# Reshaping a nanobody against a bacterial relaxase

The target was a bacterial relaxase: MAKASTKQLENTKRLRYIRTLERFSKSITNYLFKADEITKDIFDKKVDNNLKYLTRTEKVHLYKGEYNDLEKLVEKIIAYRQGEETIETLKDALLYEANQIEKSMNQRRYKKDKHSQDKFKEWE

The starting nanobody, numbered sequentially along its chain, was: DVQLQASGGGSVQAGGSLRLSCVASQNSRVALLMGWYRQVPGSQRERVALIGTQLIEYAGSVEGRFTISRDNAKNSIYLQMNNLKPEDSAVYYCRALFTEEYWGQGTQVTVSS

Predicted complex (target, then binder):
Amino acid sequence: MAKASTKQLENTKRLRYIRTLERFSKSITNYLFKADEITKDIFDKKVDNNLKYLTRTEKVHLYKGEYNDLEKLVEKIIAYRQGEETIETLKDALLYEANQIEKSMNQRRYKKDKHSQDKFKEWE
Amino acid sequence: DVQLQASGGGSVQAGGSLRLSCVASQNSRVALLMGWYRQVPGSQRERVALIGTQLIEYAGSVEGRFTISRDNAKNSIYLQMNNLKPEDSAVYYCRALFTEEYWGQGTQVTVSS
């Protein structure tokens, strides 16, 4: 029996998609930031592993700019998987973008905690 | 189980235009990133253009001359190729990125001087 509204089902799918993008991004950026040895082979393997989860997640339209930026970051990660850029070049580019997105999301979460009611209705 | 059909290749004089199309046979899962690649015999495949929901990128050699676009309703991507040069002659392939690499059938582009 379907008890959830169509809007609730769409919001659940959107949250799952966002969490998949966040997990993908963090898996890659944590590796690039924290690992003692960074190589293209390991980067590629991590990207391929995360792609398995992404392709099993339904893609949903994202309304907020910071989530669109997160989607773009994941697309850049996938593009670098196929590119010939040096590991240093892709590291600098991806960590810069990830940090900008994290700052924007932290600012949004702070405002959400102060104005919480409407956020769950538009959860992305 | 996803099939890609590339078409629109042909012969054209330098300075001419061609439009390539790539249709995916099934849309149960929309690829996040799709693109066009080309290969000259004896060389590695070269990435020409990529398109995602938020990202569009081109190889430097084609920027300003080629335009990639996507029609989600038709599960298709396109490559508009303007001001073609003999160096653009190659077999062009489309690709959808999933957990496995999936190459479409190639379409030949021949640009005569």

All structures and outcomes here were predicted computationally, and none was tested in the laboratory.

## Variant 1

R29N, L32K and G52S made the modelled interaction far weaker than that of the starting design, and the nanobody could no longer be placed reliably. Binder Arg29 had hydrogen-bonded to the backbone of target Thr55, while binder Leu32 had rested against target Leu54, Lys59 and Glu75. A lysine may have been unwelcome beside target Lys59, but any of the three substitutions could have been responsible.

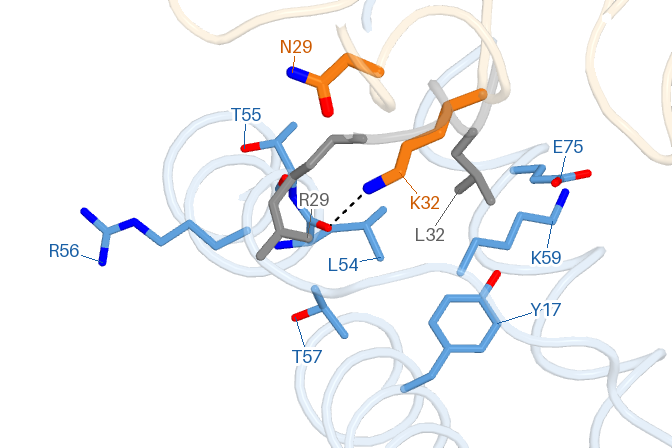
L32K and R29N near target Leu54, Thr55 and Lys59, with old side chains in gray, new ones in orange and target residues in blue. Dashes in these pictures mark polar contacts in a single prediction; the description keeps to bonds found in a majority of the models.

## Variant 2

With T53S, F98Y and E101Y, the modelled interface improved, and this became the best design so far. Binder Ser53 kept the threonine's hydrogen bonds to target Lys59 and, through its backbone, Glu75, although it packed less. Binder Tyr98 only grazed target Thr55, where phenylalanine had packed. Binder Tyr101 lay against target Gln82, whereas the glutamate had lacked a steady partner. That new contact was a plausible, though not isolated, source of the gain.

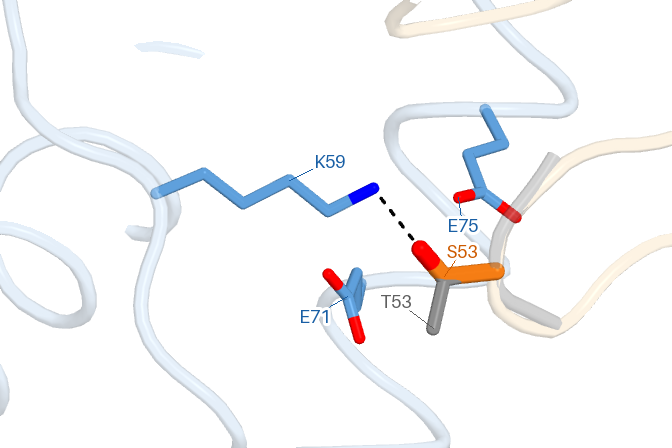
T53S beside target Lys59, Glu71 and Glu75.

## Variant 3

Adding L32E, S53D, L55N and T99L to variant 2 caused the modelled interface to deteriorate sharply, leaving no dependable pose. Binder Leu32 had touched target Leu54, and binder Leu55 had lain along target Lys72, Glu75 and Lys76. Polar replacements probably suited that packing poorly, and two new acids near target Glu75 may have added repulsion.

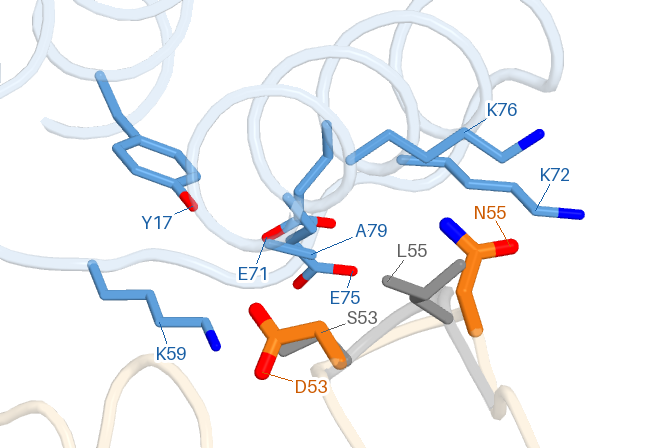
L55N and S53D laid onto the earlier design's pose, near target Lys59, Lys72 and Glu75.

## Variant 4

L32N, G52F and R95M left the modelled interaction much weaker than in variant 2, with the binding orientation uncertain. Binder Arg95 had hydrogen-bonded to target Gln82, and binder Gly52 had just brushed target Glu75. Glycine has no side chain, so there may have been no room for a phenyl ring.

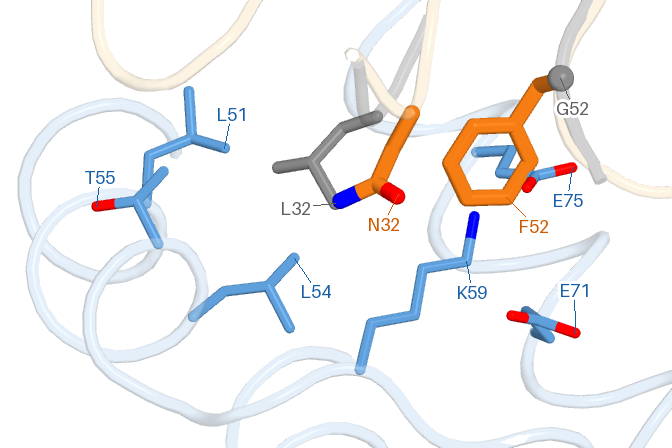
L32N and G52F superimposed on the earlier design's pose, with target Leu54, Thr55 and Glu75.

## Variant 5

The modelled interface deteriorated severely with A31I, L33G, L50N and Q54L, and no convincing complex emerged. In variant 2, binder Leu33 and Leu50 had covered target Glu75, Ile78 and Ala79, while binder Gln54 had hydrogen-bonded to target Asn68 and Glu71. Removing both leucines and that amide presumably cost nonpolar and polar contacts alike.

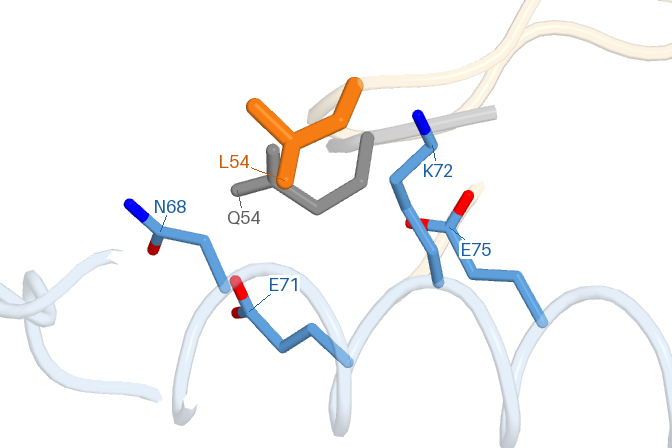
Q54L among target Asn68, Glu71, Lys72 and Glu75.

## Variant 6

S53T, L55I, T99N and Y101F weakened the modelled interaction relative to variant 2. Binder Ile55 still met target Glu75 but lost the leucine's packing against Lys72 and Lys76, and binder Phe101 scarcely reached target Gln82. These losses may have outweighed a new backbone hydrogen bond between binder Asn99 and target Thr55.

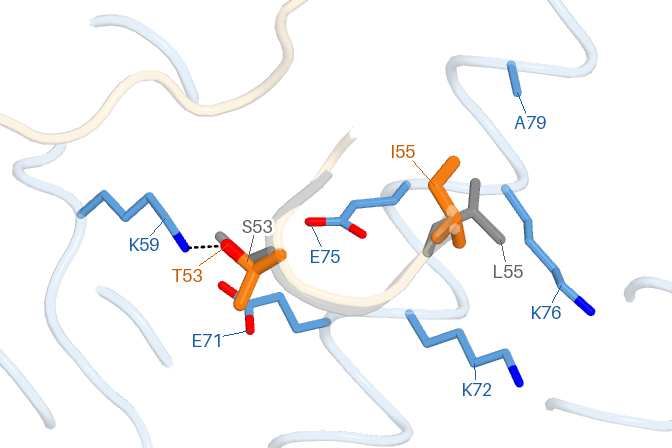
L55I and S53T with target Lys59, Lys72, Glu75 and Lys76.

## Variant 7

After Q54R, E57I and Y101W, the modelled interaction was essentially unchanged, so variant 2 remained the best design so far. Binder Arg54 kept a hydrogen bond to target Asn68 but lost the one to Glu71, which bonded to binder Ser53 instead. Binder Trp101 leaned on target Gln82 as tyrosine had. The exchanges appeared to balance out.

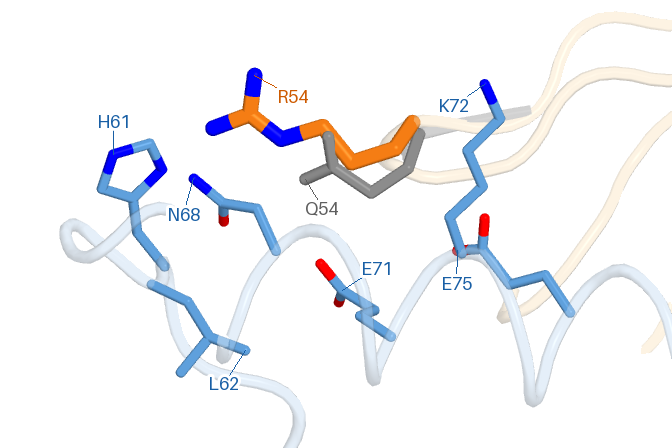
Q54R beside target Asn68, Glu71 and Lys72.

## Variant 8

Combining L33N, Q54H, R95Q and Y101H gave a weaker modelled interaction than variant 2. Binder His54 retained a hydrogen bond to target Glu71 but not to Asn68, and binder His101 had no stable contact. Binder Asn33 gained a hydrogen bond to the backbone of target Glu75, yet its polar amide may have been a poor neighbor for target Ile78.

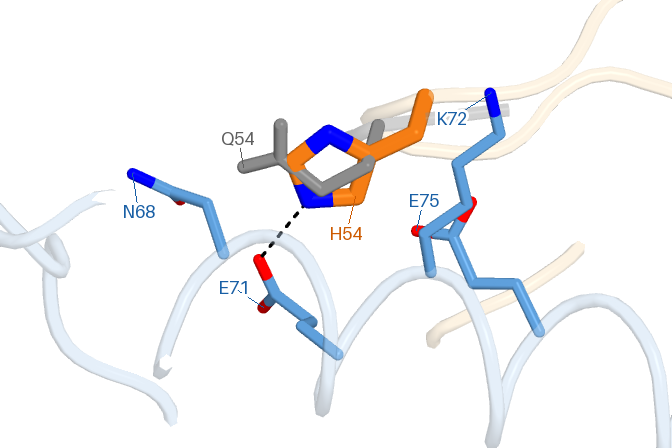
Q54H with target Asn68, Glu71, Lys72 and Glu75.

## Variant 9

G52N, S53A, Q54R and Y98H greatly weakened the modelled interaction, and the pose became unreliable. Alanine lacked the hydroxyl that had linked binder Ser53 to target Lys59. Since Q54R had been tolerated in variant 7, suspicion fell on the other substitutions, including another replacement of binder Gly52.

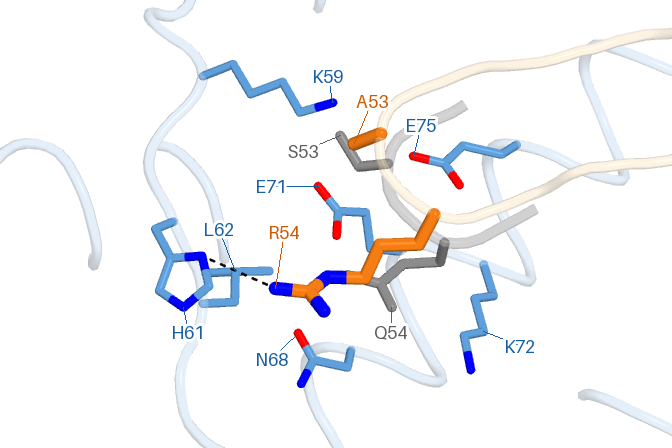
Q54R and S53A near target Lys59, Asn68, Glu71 and Glu75.

## Variant 10

With L33Y, L50E, L55Y and R95N, the modelled interface deteriorated drastically, and no trustworthy placement remained. In variant 2, the three binder leucines had lined the target helix from Lys72 to Ala79. Two bulkier rings and a charge facing the methyl group of target Ala79 may have spoiled that fit.

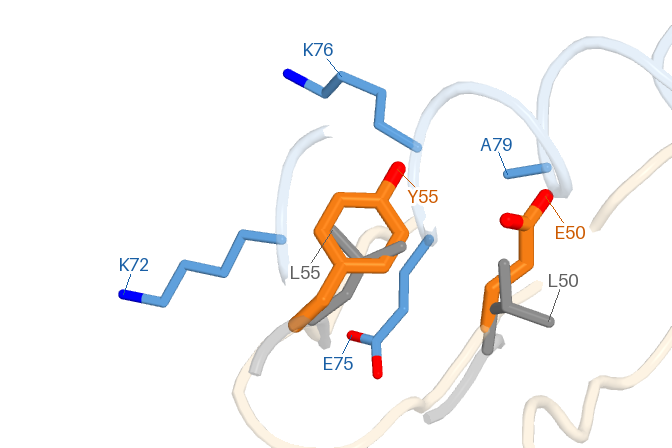
L55Y and L50E alongside target Lys72, Glu75, Lys76 and Ala79.

## Variant 11

A31E, L50M and Q54K produced a far weaker modelled interaction than variant 2, without a settled pose. The earlier contacts did not readily explain this: binder Glu31 and Lys54 might have complemented target Lys59 and Glu71, and methionine kept binder position 50 nonpolar.

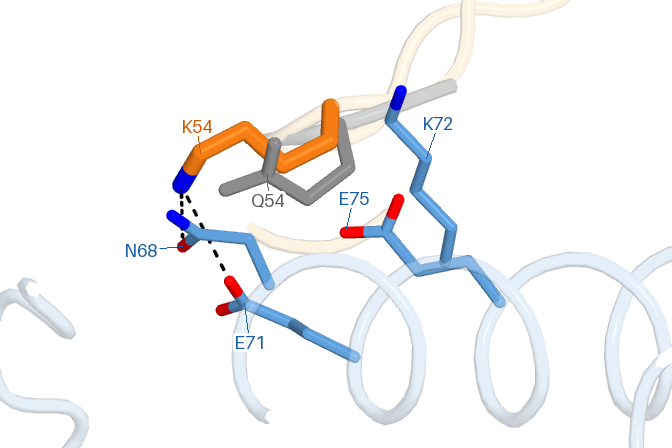
Q54K near target Asn68, Glu71, Lys72 and Glu75.

## Variant 12

V30D, L32I, E57Q and T99D strengthened the modelled interaction over variant 2, and all four were carried forward in the new best design so far. Binder Ile32 kept the leucine's contact with target Leu54 and added Thr55, against which binder position 99 no longer packed. Binder Asp30 had no steady partner, and binder Gln57 only skimmed target Lys76 and Ala79. Isoleucine's branching may have fitted better, although its effect was not tested alone.

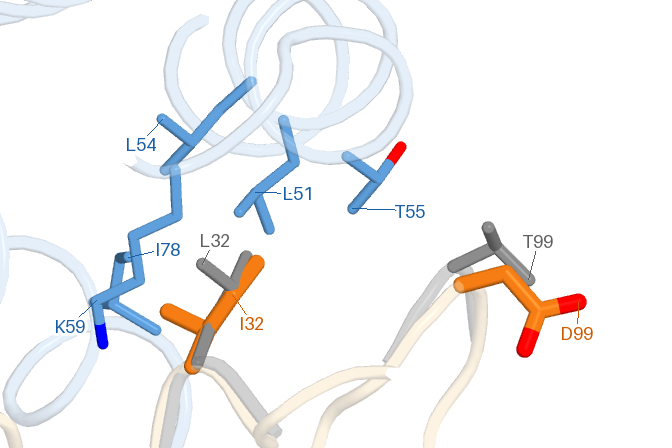
L32I and T99D with target Leu51, Leu54 and Thr55.

## Variant 13

Against variant 12, Q54D, L55I and R95Y made the modelled interaction much weaker. Binder Asp54 lost the glutamine's hydrogen bonds to target Asn68 and Glu71 and brought a negative charge close to Glu71 and Glu75. Binder Arg29 also lost its bond to target Thr55. Because binder Ile55 kept the leucine's contacts and binder Tyr95 packed against target Gln82, the aspartate seemed the likeliest cause.

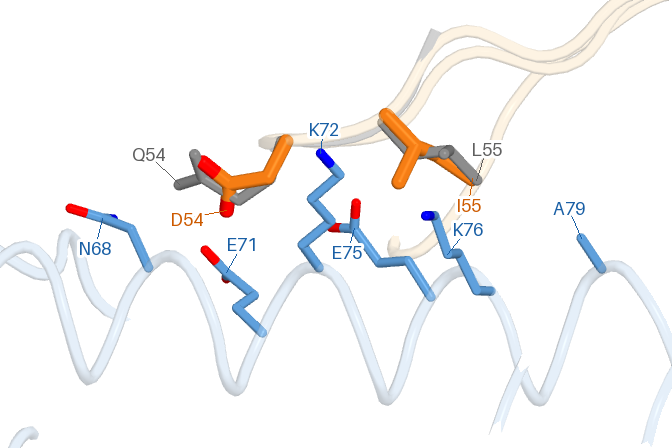
Q54D and L55I among target Asn68, Glu71, Glu75 and Lys76.

## Variant 14

The modelled interface deteriorated when L50V, L55Y, L97I and Y101F were introduced. The shorter binder Val50 hardly reached target Ala79, which binder Tyr55 now contacted. Binder Ile97 gained packing against target Leu51, Ile78 and Gln82, and binder Phe101 against target Leu51 and Arg81. The contacts gave no clear explanation, since broader packing accompanied a poorer prediction.

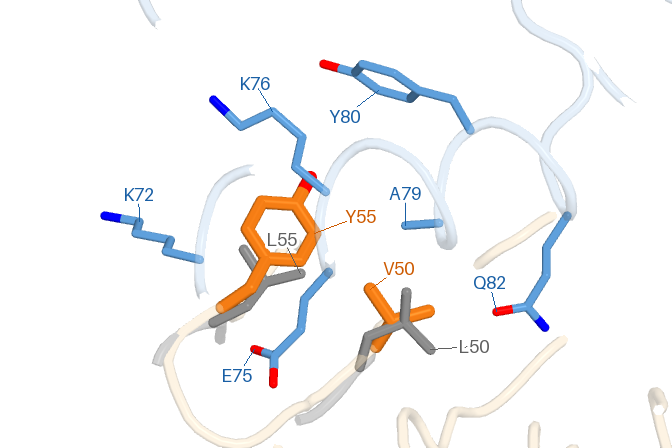
L55Y and L50V beside target Lys72, Lys76 and Ala79.

## Variant 15

L33S, S53A and D99T yielded a weaker modelled interaction than variant 12. Binder Ser33 gave up the leucine's packing against target Glu75 and Ile78, and binder Ala53 lost the hydrogen bond to target Lys59. A salt bridge from binder Arg47 to target Glu85 also disappeared. Each loss could have contributed.

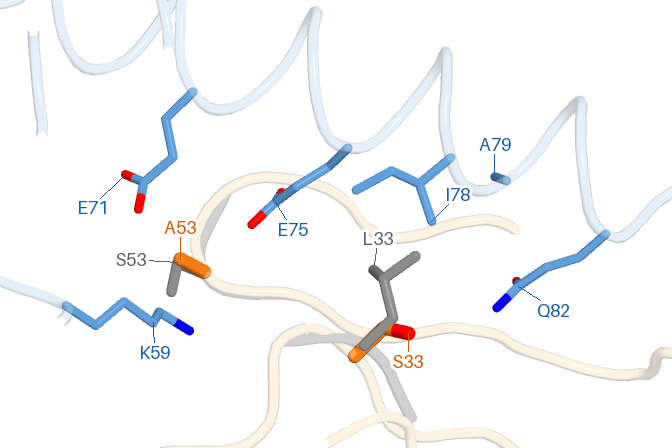
S53A and L33S with target Lys59, Glu75 and Ile78.

## Variant 16

L33N, S53D, L55Q and R95K brought a steep deterioration of the modelled interface, leaving the nanobody's position unresolved. Two binder leucines facing the target helix became polar amides. Binder Asp53 might have paired with target Lys59, but nearby target Glu71 and Glu75 could have repelled it.

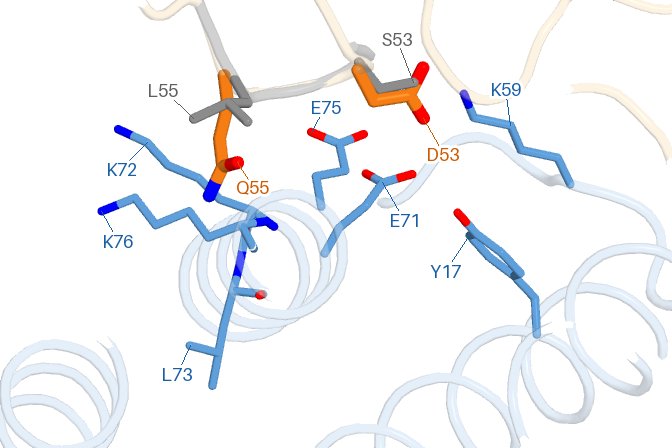
L55Q and S53D overlaid on the earlier design's pose, near target Lys59, Glu71 and Glu75.

## Variant 17

With G52Y, D99S and Y101K, the modelled interaction became far weaker than in variant 12, and no reliable arrangement was found. Lysine replaced the binder ring that had rested on target Gln82. Every variant that replaced binder Gly52 had also lost its pose, suggesting a need for glycine's small size or flexibility, although other substitutions always came with it.

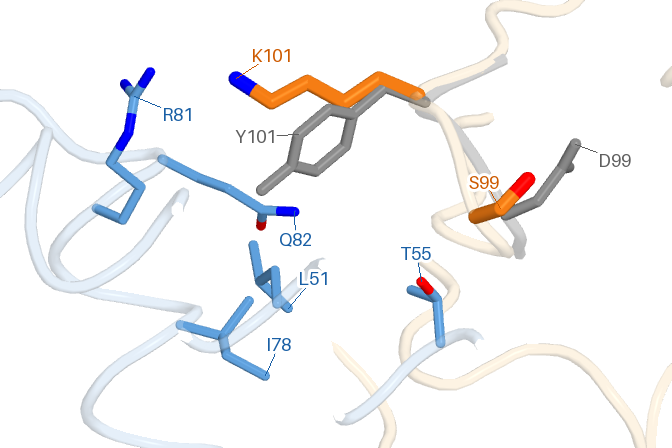
Y101K and D99S placed on the earlier design's pose, with target Thr55, Arg81 and Gln82.

## Variant 18

S53Y, R95L and Y101T weakened the modelled interaction. Binder Tyr53 traded the serine's hydrogen bond to target Lys59 for packing against Lys59, Glu71 and Glu75. Binder Thr101 made the opposite trade, replacing ring packing with a hydrogen bond to target Gln82. One or both sites may have preferred the previous kind of contact.

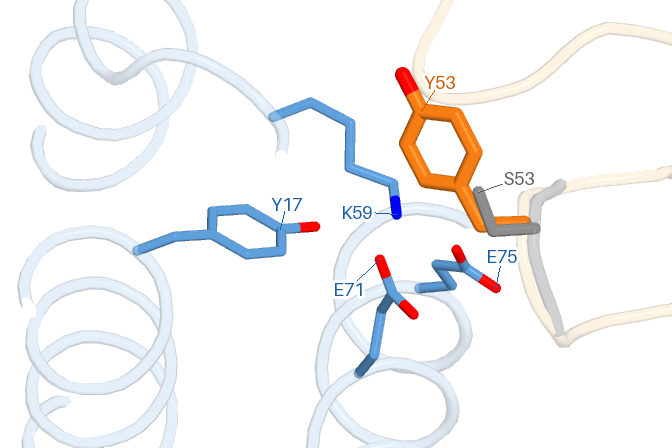
S53Y among target Tyr17, Lys59, Glu71 and Glu75.

## Variant 19

Relative to variant 12, the modelled interface deteriorated with A31L, L33S, S53T and D99F. Binder Ser33 made no lasting contact where leucine had met target Glu75 and Ile78. The links from binder Arg29 to target Thr55 and from binder Arg47 to target Glu85 were also lost. A new backbone hydrogen bond from binder Leu31 to target Lys59 apparently did not compensate.

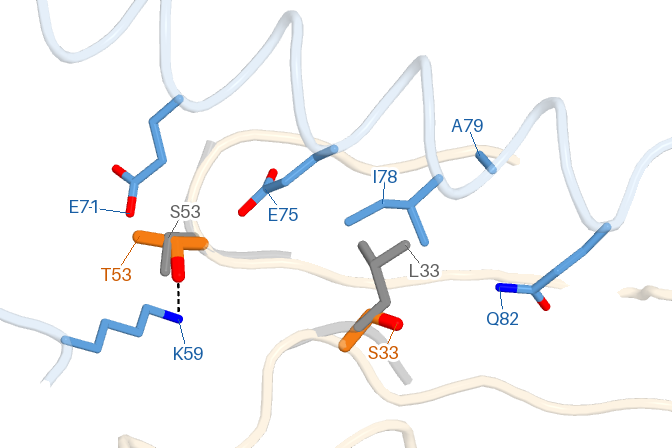
S53T and L33S near target Lys59, Glu71, Glu75 and Ile78.

## The final design and what the predictions favored

Variant 12 was the best overall, with a confidently predicted interface and a far stronger modelled interaction than the start. It combined T53S, F98Y and E101Y with V30D, L32I, E57Q and T99D.

Its sequence was: DVQLQASGGGSVQAGGSLRLSCVASQNSRDAILMGWYRQVPGSQRERVALIGSQLIQYAGSVEGRFTISRDNAKNSIYLQMNNLKPEDSAVYYCRALYDEYYWGQGTQVTVSS

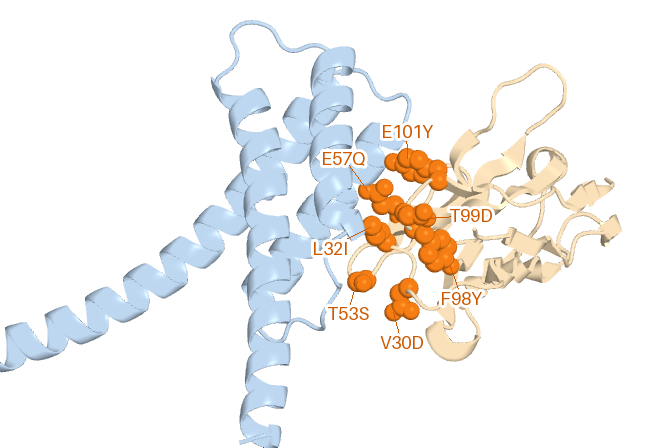
The final complex, with the target in pale blue, the binder in pale orange and side chains that differ from the start as orange spheres.

The predictions favored a binder whose CDR2 backbone, at positions 53 to 55, hydrogen-bonded to target Glu75. The preferred side chains were a small hydroxyl at 53 for target Lys59, a neutral amide at 54 for target Asn68 and Glu71 (arginine was tolerated once), and leucine at 55 along target Lys72 and Lys76, whose long carbon chains can support nonpolar packing.

Around this core, they favored aliphatic binder residues: Ile32 against target Leu54 and Thr55, Leu33 against target Ile78, and Leu50 against target Ala79. A large aromatic residue at binder position 101 suited target Gln82, while binder Arg29 and Arg47 supplied polar links to target Thr55 and Glu85, respectively.

The predictions disfavored variants that replaced binder Gly52 or Arg95, put acids at 53 or 54, or placed polar residues at 32, 33, 50 or 55. Because substitutions always came in groups, these preferences were inferences from recurring patterns.